# Reading a nanobody's interface with a nuclear transport factor 2 family protein

The starting design is a nanobody that sits with its CDR2 against the strands and loops of its target, a nuclear transport factor 2 family protein from Pseudomonadota. CDR3 and several framework residues make the surrounding contacts.

Target sequence: MKPFRTPVPRRAALRAALAAAALALAGCAGLQPLTTEQIVGQRAEARWDELIKGDFEKAWAYTQPGFRAIVKSGDYRKRFGSGQWLGAQIHQVKCQAERCTVSVRLTSRILAPKFAGQDIVGYVEETWVREDGQWWYYQAL

Starting nanobody: QLQLVESGGGLVQAGGSMRLSCAASRNIDDDAVGWHRQAPGKQRELVAKIDGEIKISADSVKGRFTISRDNTKNTVYLQMNSLKVEDTAVYYCAAYDSSTEEYYWGQGTQVTVSS

Modelled complex:
Amino acid sequence: MKPFRTPVPRRAALRAALAAAALALAGCAGLQPLTTEQIVGQRAEARWDELIKGDFEKAWAYTQPGFRAIVKSGDYRKRFGSGQWLGAQIHQVKCQAERCTVSVRLTSRILAPKFAGQDIVGYVEETWVREDGQWWYYQAL
Amino acid sequence: QLQLVESGGGLVQAGGSMRLSCAASRNIDDDAVGWHRQAPGKQRELVAKIDGEIKISADSVKGRFTISRDNTKNTVYLQMNSLKVEDTAVYYCAAYDSSTEEYYWGQGTQVTVSS
């Protein structure tokens, strides 16, 4: 019984070859390692997502080991005042060796009742450091 | 109830530096504290804000103005460097107390940058 012998049209074979080559190229591109800037940017964005949600214990986990050895996760909230953060976008990451500077475009509430309901945009500068094979938000003691 | 008193304003030449102070009548470590400015005929705008350890600055002053806090003195500072004529404004200190959801403002201090 020869159940599946069908001729392949020349155009179908060409499409199959192009599709296989395209998948292989896309697969190789999809396997390229992230750059240092991309890794730090993703971690910085993830930390801000937790801060905006008010999950300060999860945000604490992004801080460097030396900080976490001294400040417990349950005490991290005390480092933040009102917490009036509405959104964050990573604007720029500049890395040199084991240190990156991250510029975060932060949307927050305006401190002016006459303009209540208006959002403002500002920039936060952060330092990220590499330690123990990982990039950490540098939190001063 | 919170009182805020600005000081340190005055006349300065373009390219110069000046430091503003905002003295609070109580501890403000847990408050968001910011500097706003209003030039003649303009809307009041954020200049810089500190909320806990998070410091924000407006794009127009990024790299020139630095906000800081001295918790031992209940005081927030605005260090202004490389001043420009367009920085001329009344500068206001403001605070937000998230526990009471109340806003507080100082009376303002005039900064005039001459060319």

Numbering runs sequentially along each chain and follows no antibody scheme. All structures and binding effects here are computed, not measured, and could be mistaken.

## CDR2 against the target's Arg79 and Trp85

Trial 1 puts leucine in place of the binder's Gly52, which only grazes target Arg79, Phe80 and Gly81. This variant's predicted bond with the target is weaker than that of the starting design, the best design so far. No reliable pose emerges, so the cause is uncertain, but there may be little room for a side chain.

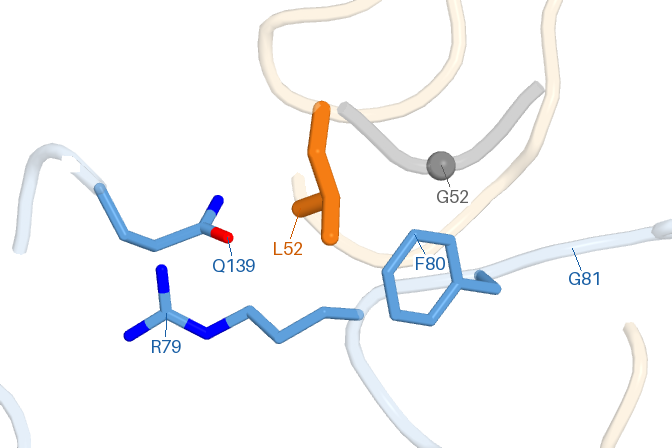
Leucine in place of Gly52 near target Arg79, Phe80 and Gly81, with the old residue gray, the new one orange and the target's residues blue. Each close-up shows one of several predicted models, with close polar atoms joined by dashes; only those that persist from model to model count as bonds in the text.

Trial 2 tries phenylalanine in place of the same glycine. Engineered into the best design so far, it is predicted to loosen binding. Its contacts are unresolved, though a rigid ring could crowd the target's backbone.

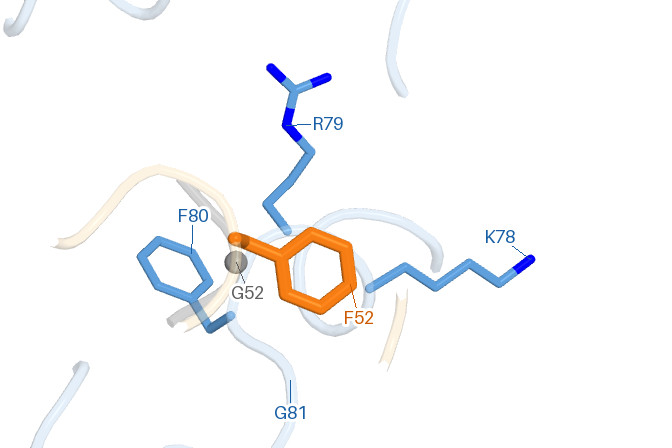
Phenylalanine in place of Gly52, beside target Lys78 through Gly81.

Trial 3 uses asparagine, smaller and polar, in place of Gly52. Under this replacement, computed affinity goes down. There is no dependable structure to inspect, but the result suggests that hydrophobicity alone is not the trouble.

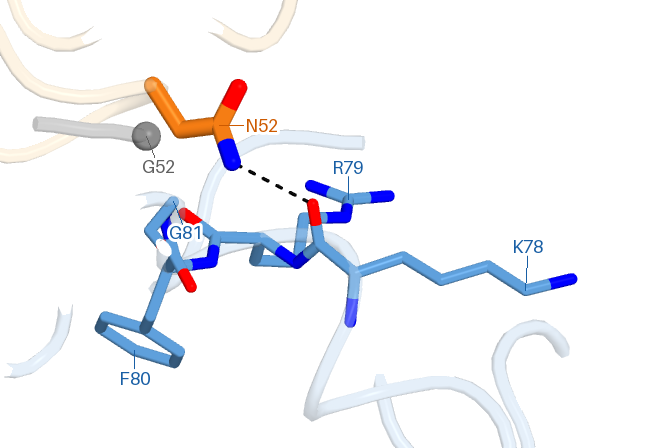
Asparagine in place of Gly52, with target Arg79, Phe80 and Gly81.

Trial 4 puts aspartate in place of the binder's Ile56, which rests on target Trp85, Leu106 and Gly122. The call here is that predicted binding is down. The variant cannot be placed with confidence; plausibly, a carboxylate gives up water against this nonpolar patch and gets little back.

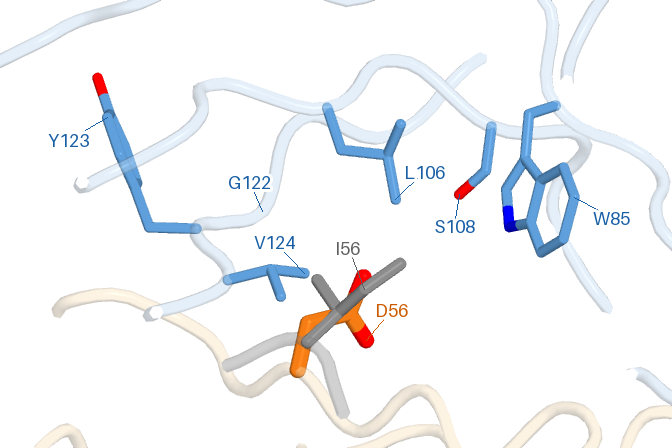
Aspartate in place of Ile56, near target Trp85, Leu106 and Gly122.

Trial 5 puts leucine in place of the binder's Glu53. The glutamate lies against target Arg79, forming a salt bridge and a backbone-to-backbone hydrogen bond with it, and also hydrogen-bonds to target Gln139. In this variant, modelled recognition of the target is poorer. The pose is uncertain, but leucine cannot supply charge or side-chain hydrogen bonds, which likely accounts for the loss.

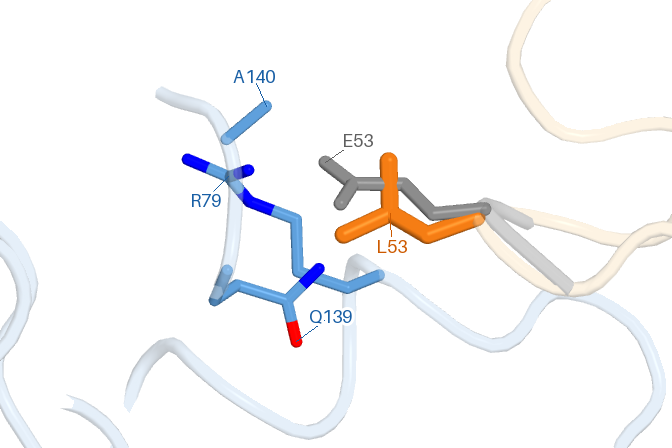
Leucine in place of Glu53, with target Arg79, Gln139 and Ala140.

Trial 6 returns to the light contact with target Arg79 through Gly81, with tryptophan in place of Gly52. The bond with the target is expected to be weaker than in the best design so far. No clear binding mode appears, and the bulky indole may simply not fit.

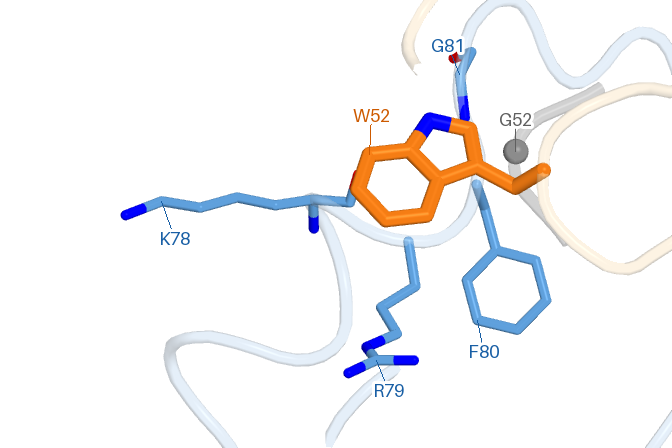
Tryptophan in place of Gly52, next to target Lys78 through Gly81.

Trial 7 tests flexible, unbranched methionine in place of Gly52. This replacement loosens predicted binding. Its position is unsettled too, and I suspect that side-chain flexibility cannot make up for losing glycine.

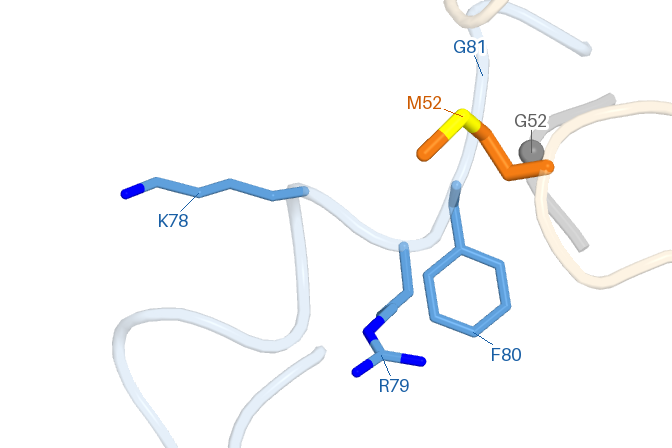
Methionine in place of Gly52, near target Arg79, Phe80 and Gly81.

Trial 8 puts glutamate in place of Gly52, bringing a negative charge near target Arg79. Modelled affinity falls, with no trustworthy pose to show a salt bridge. Since such different side chains all fare worse, the site probably needs glycine's small size or its access to unusual backbone angles.

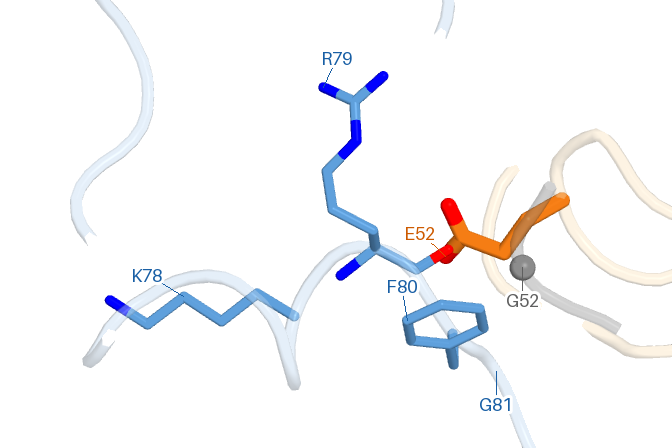
Glutamate in place of Gly52, alongside target Lys78 through Gly81.

Trial 9 puts tryptophan in place of the binder's Ile54, which nestles against target Trp48, Phe80, Trp85 and Val124. The prediction is that binding is down. The new contacts cannot be read reliably, but this aromatic pocket may be too small for another large ring. The starting design remains the best design so far.

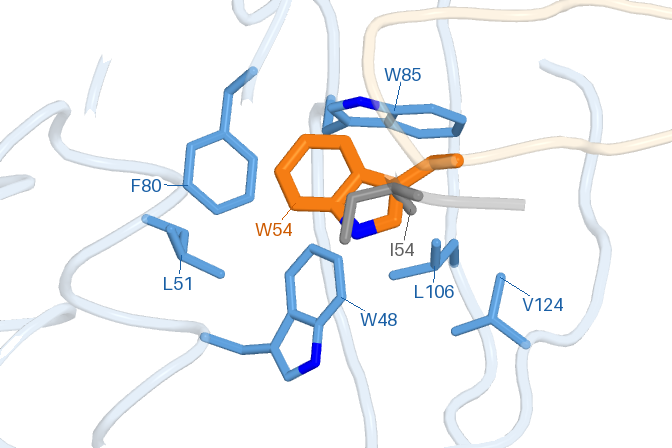
Tryptophan in place of Ile54, among target Trp48, Phe80, Trp85 and Val124.

## CDR3 beside the target's Leu111

Trial 10 puts histidine in place of the binder's Tyr96, which leans on target Leu111. Predicted recognition is intact, about level with before, and the tyrosine stays. Histidine still touches Leu111, while binder Asp51 stops packing against target Ser82 and binder Tyr103 leaves target Pro113. Those two contacts seem to matter little.

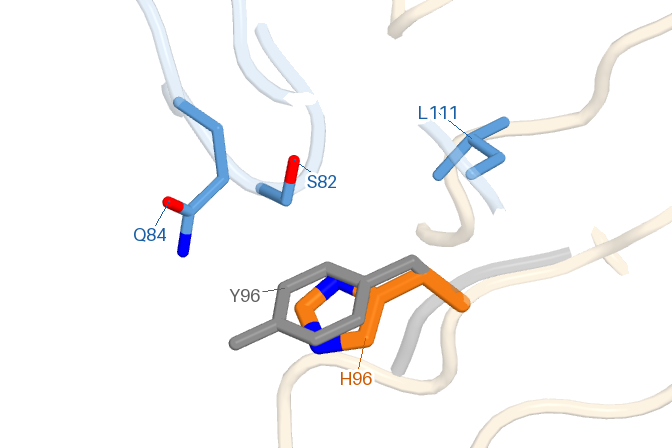
Histidine in place of Tyr96, with target Ser82, Gln84 and Leu111.

## CDR2 along the target's strands and aromatic pocket

Trial 11 puts phenylalanine in place of Ile56, the binder residue lying on target Trp85, Leu106 and Gly122. The predicted bond with the target is far stronger, and this becomes the best design so far. The ring keeps those partners and adds target Ser108, Ile120 and Val121, while binder Leu46 picks up target Ile110. Taken with the aspartate result, this suggests a broad, mostly nonpolar surface that a flat ring covers more fully than isoleucine does.

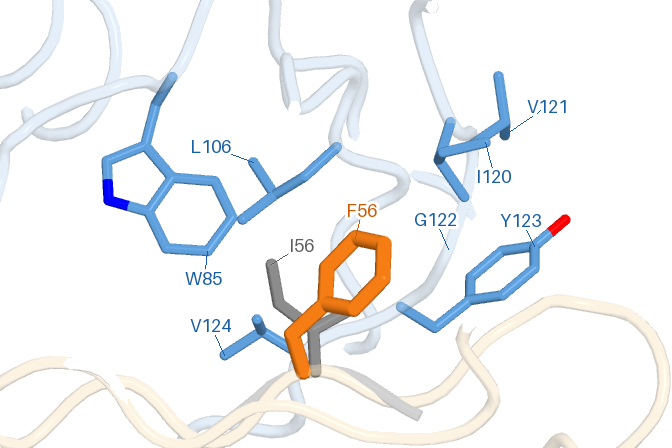
Phenylalanine in place of Ile56, with target Trp85, Leu106 and Ile120 through Val124.

Trial 12 puts threonine in place of the binder's Lys55, which only brushes target Tyr123 and Val124. Built into the Phe56 design, it is predicted to loosen binding and is dropped. Threonine is just as marginal a contact, and binder Trp105 gains one with target Ala112, so the contacts do not explain the loss.

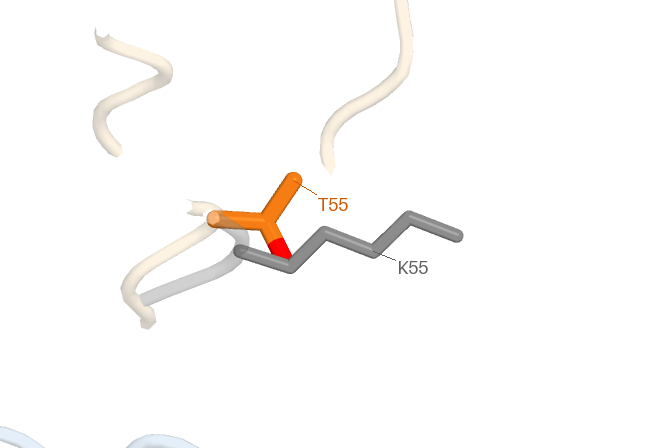
Threonine in place of Lys55, with no target residue close enough to draw.

Trial 13 puts tyrosine in place of the binder's Ala58, which is just within reach of target Val121 and Gly122. Computed affinity goes down sharply, so alanine stays. No convincing pose is found; perhaps so large a side chain pushes CDR2 off the target's strand.

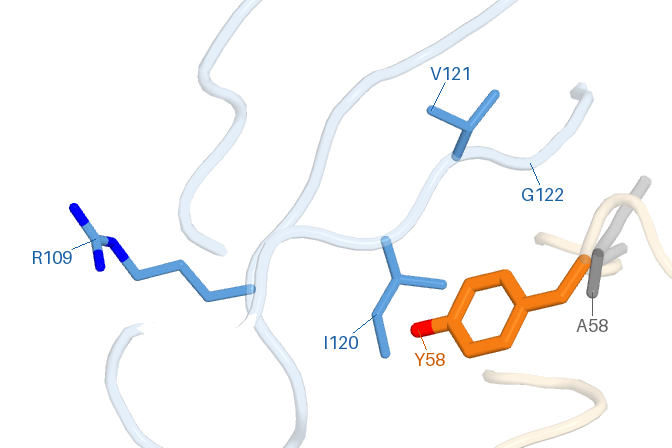
Tyrosine in place of Ala58, near target Arg109, Ile120, Val121 and Gly122.

Trial 14 puts valine in place of the binder's Ile54, which now contacts target Trp48, Phe80 and Trp85. The call is that predicted binding is up, and Val54 joins Phe56 in the best design so far. Valine touches the same rings, so the contacts alone give no reason. Being one carbon smaller, it may fit more comfortably, which would agree with tryptophan's result here.

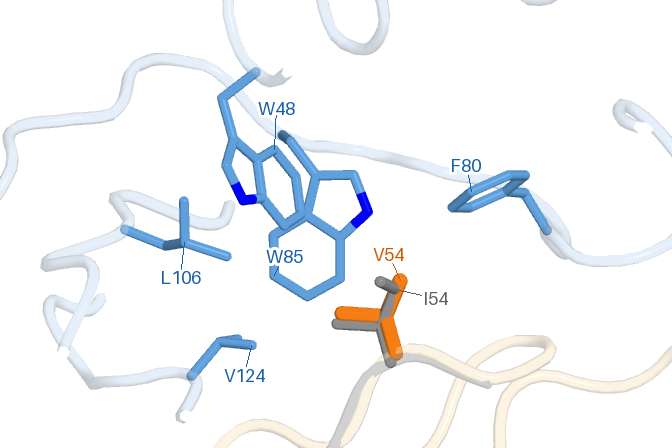
Valine in place of Ile54, among target Trp48, Phe80 and Trp85.

## CDR3 and the target loop at Leu111 and Ala112

Trial 15 puts valine in place of the binder's Tyr103, which at this stage lies against target Leu111 and Ala112. Modelled recognition is poorer, and the tyrosine is kept. Valine holds Ala112 but loses Leu111, probably because it is too short. A new contact between binder Tyr96 and target Ala112 apparently does not compensate.

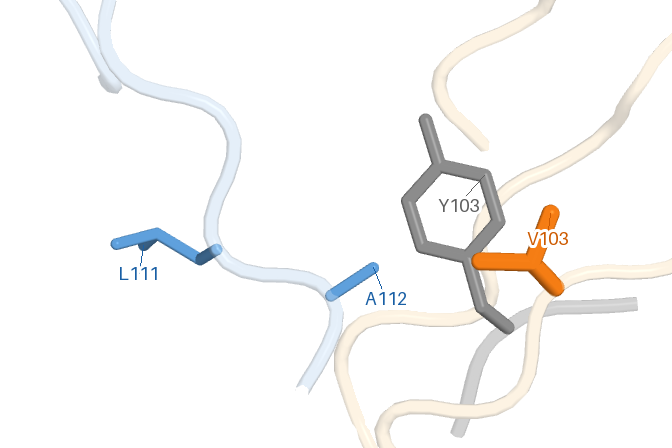
Valine in place of Tyr103, beside target Leu111 and Ala112.

Trial 16 puts serine in place of the binder's Tyr96, another partner of target Leu111. The predicted bond is about as strong as in the best design so far, which stays unchanged. Serine makes no lasting contact with the target. Together with the histidine result, that suggests position 96 contributes little.

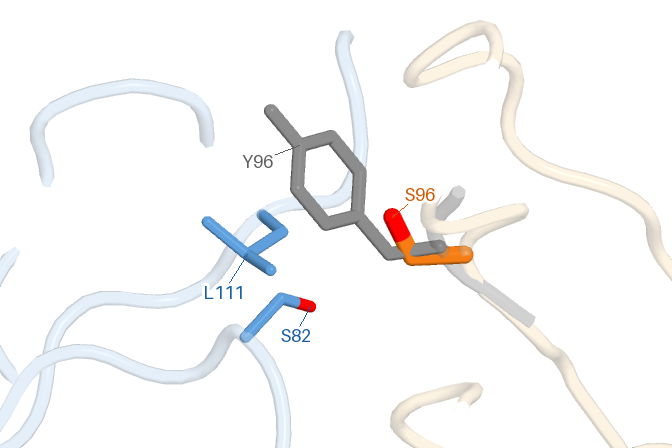
Serine in place of Tyr96, with target Ser82 and Leu111.

## The backbone pairing with the target's Tyr123

Trial 17 puts tyrosine in place of the binder's Ser57, whose backbone hydrogen-bonds to that of target Tyr123. The replacement is predicted to tighten binding and is carried forward. The backbone bond persists, and the differences lie elsewhere. Binder His36 now rests on target Leu111 and hydrogen-bonds to its backbone, and binder Leu46 meets target Ile120. Meanwhile, binder Tyr103 and Trp105 lose touch with target Ala112 and Phe115, respectively. The benefit may be indirect: tyrosine suits a strand conformation and could subtly reseat the nanobody.

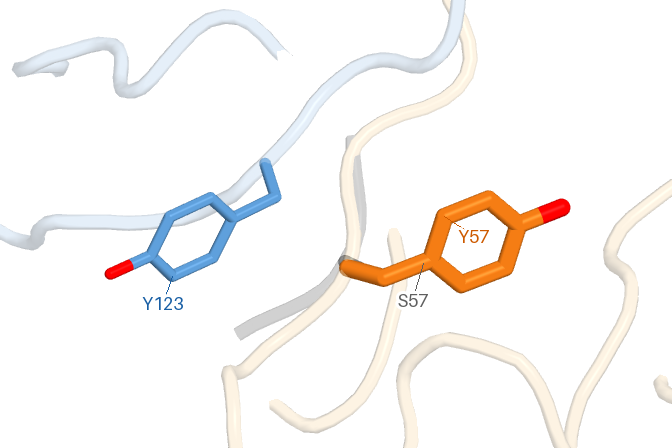
Tyrosine in place of Ser57, next to target Tyr123.

## What this target wants from a binder

The best design overall carries Val54, Phe56 and Tyr57. It is predicted to bind far better than the starting design, and its interface is modelled with confidence.

Final nanobody: QLQLVESGGGLVQAGGSMRLSCAASRNIDDDAVGWHRQAPGKQRELVAKIDGEVKFYADSVKGRFTISRDNTKNTVYLQMNSLKVEDTAVYYCAAYDSSTEEYYWGQGTQVTVSS

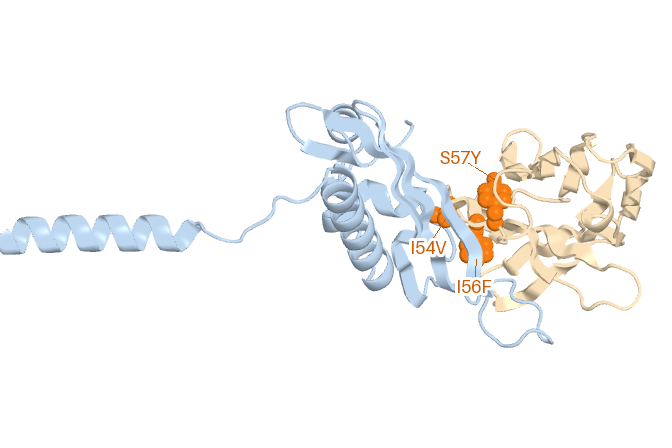
The whole final complex, with the target pale blue, the binder pale orange and the side chains that differ from the start as orange spheres.

The predictions favor an interface carried by CDR2. They prefer phenylalanine at binder position 56, spread over target Trp85, Leu106 and the Ile120 to Val124 strand, and compact valine at 54 against target Trp48, Phe80 and Trp85. They also favor tyrosine at 57, where the backbones pair, and glutamate at 53, facing target Arg79 and Gln139. In CDR3, Tyr103 is worth keeping, probably for its reach to target Leu111, whereas position 96 tolerates histidine or serine.

By the same predictions, keep the binder's Gly52 and Ala58 small. Avoid a negative charge at 56, a bulky ring at 54 or 58, leucine at 53, threonine at 55 and valine at 103. A residue that scarcely contacts this target is not necessarily free to change.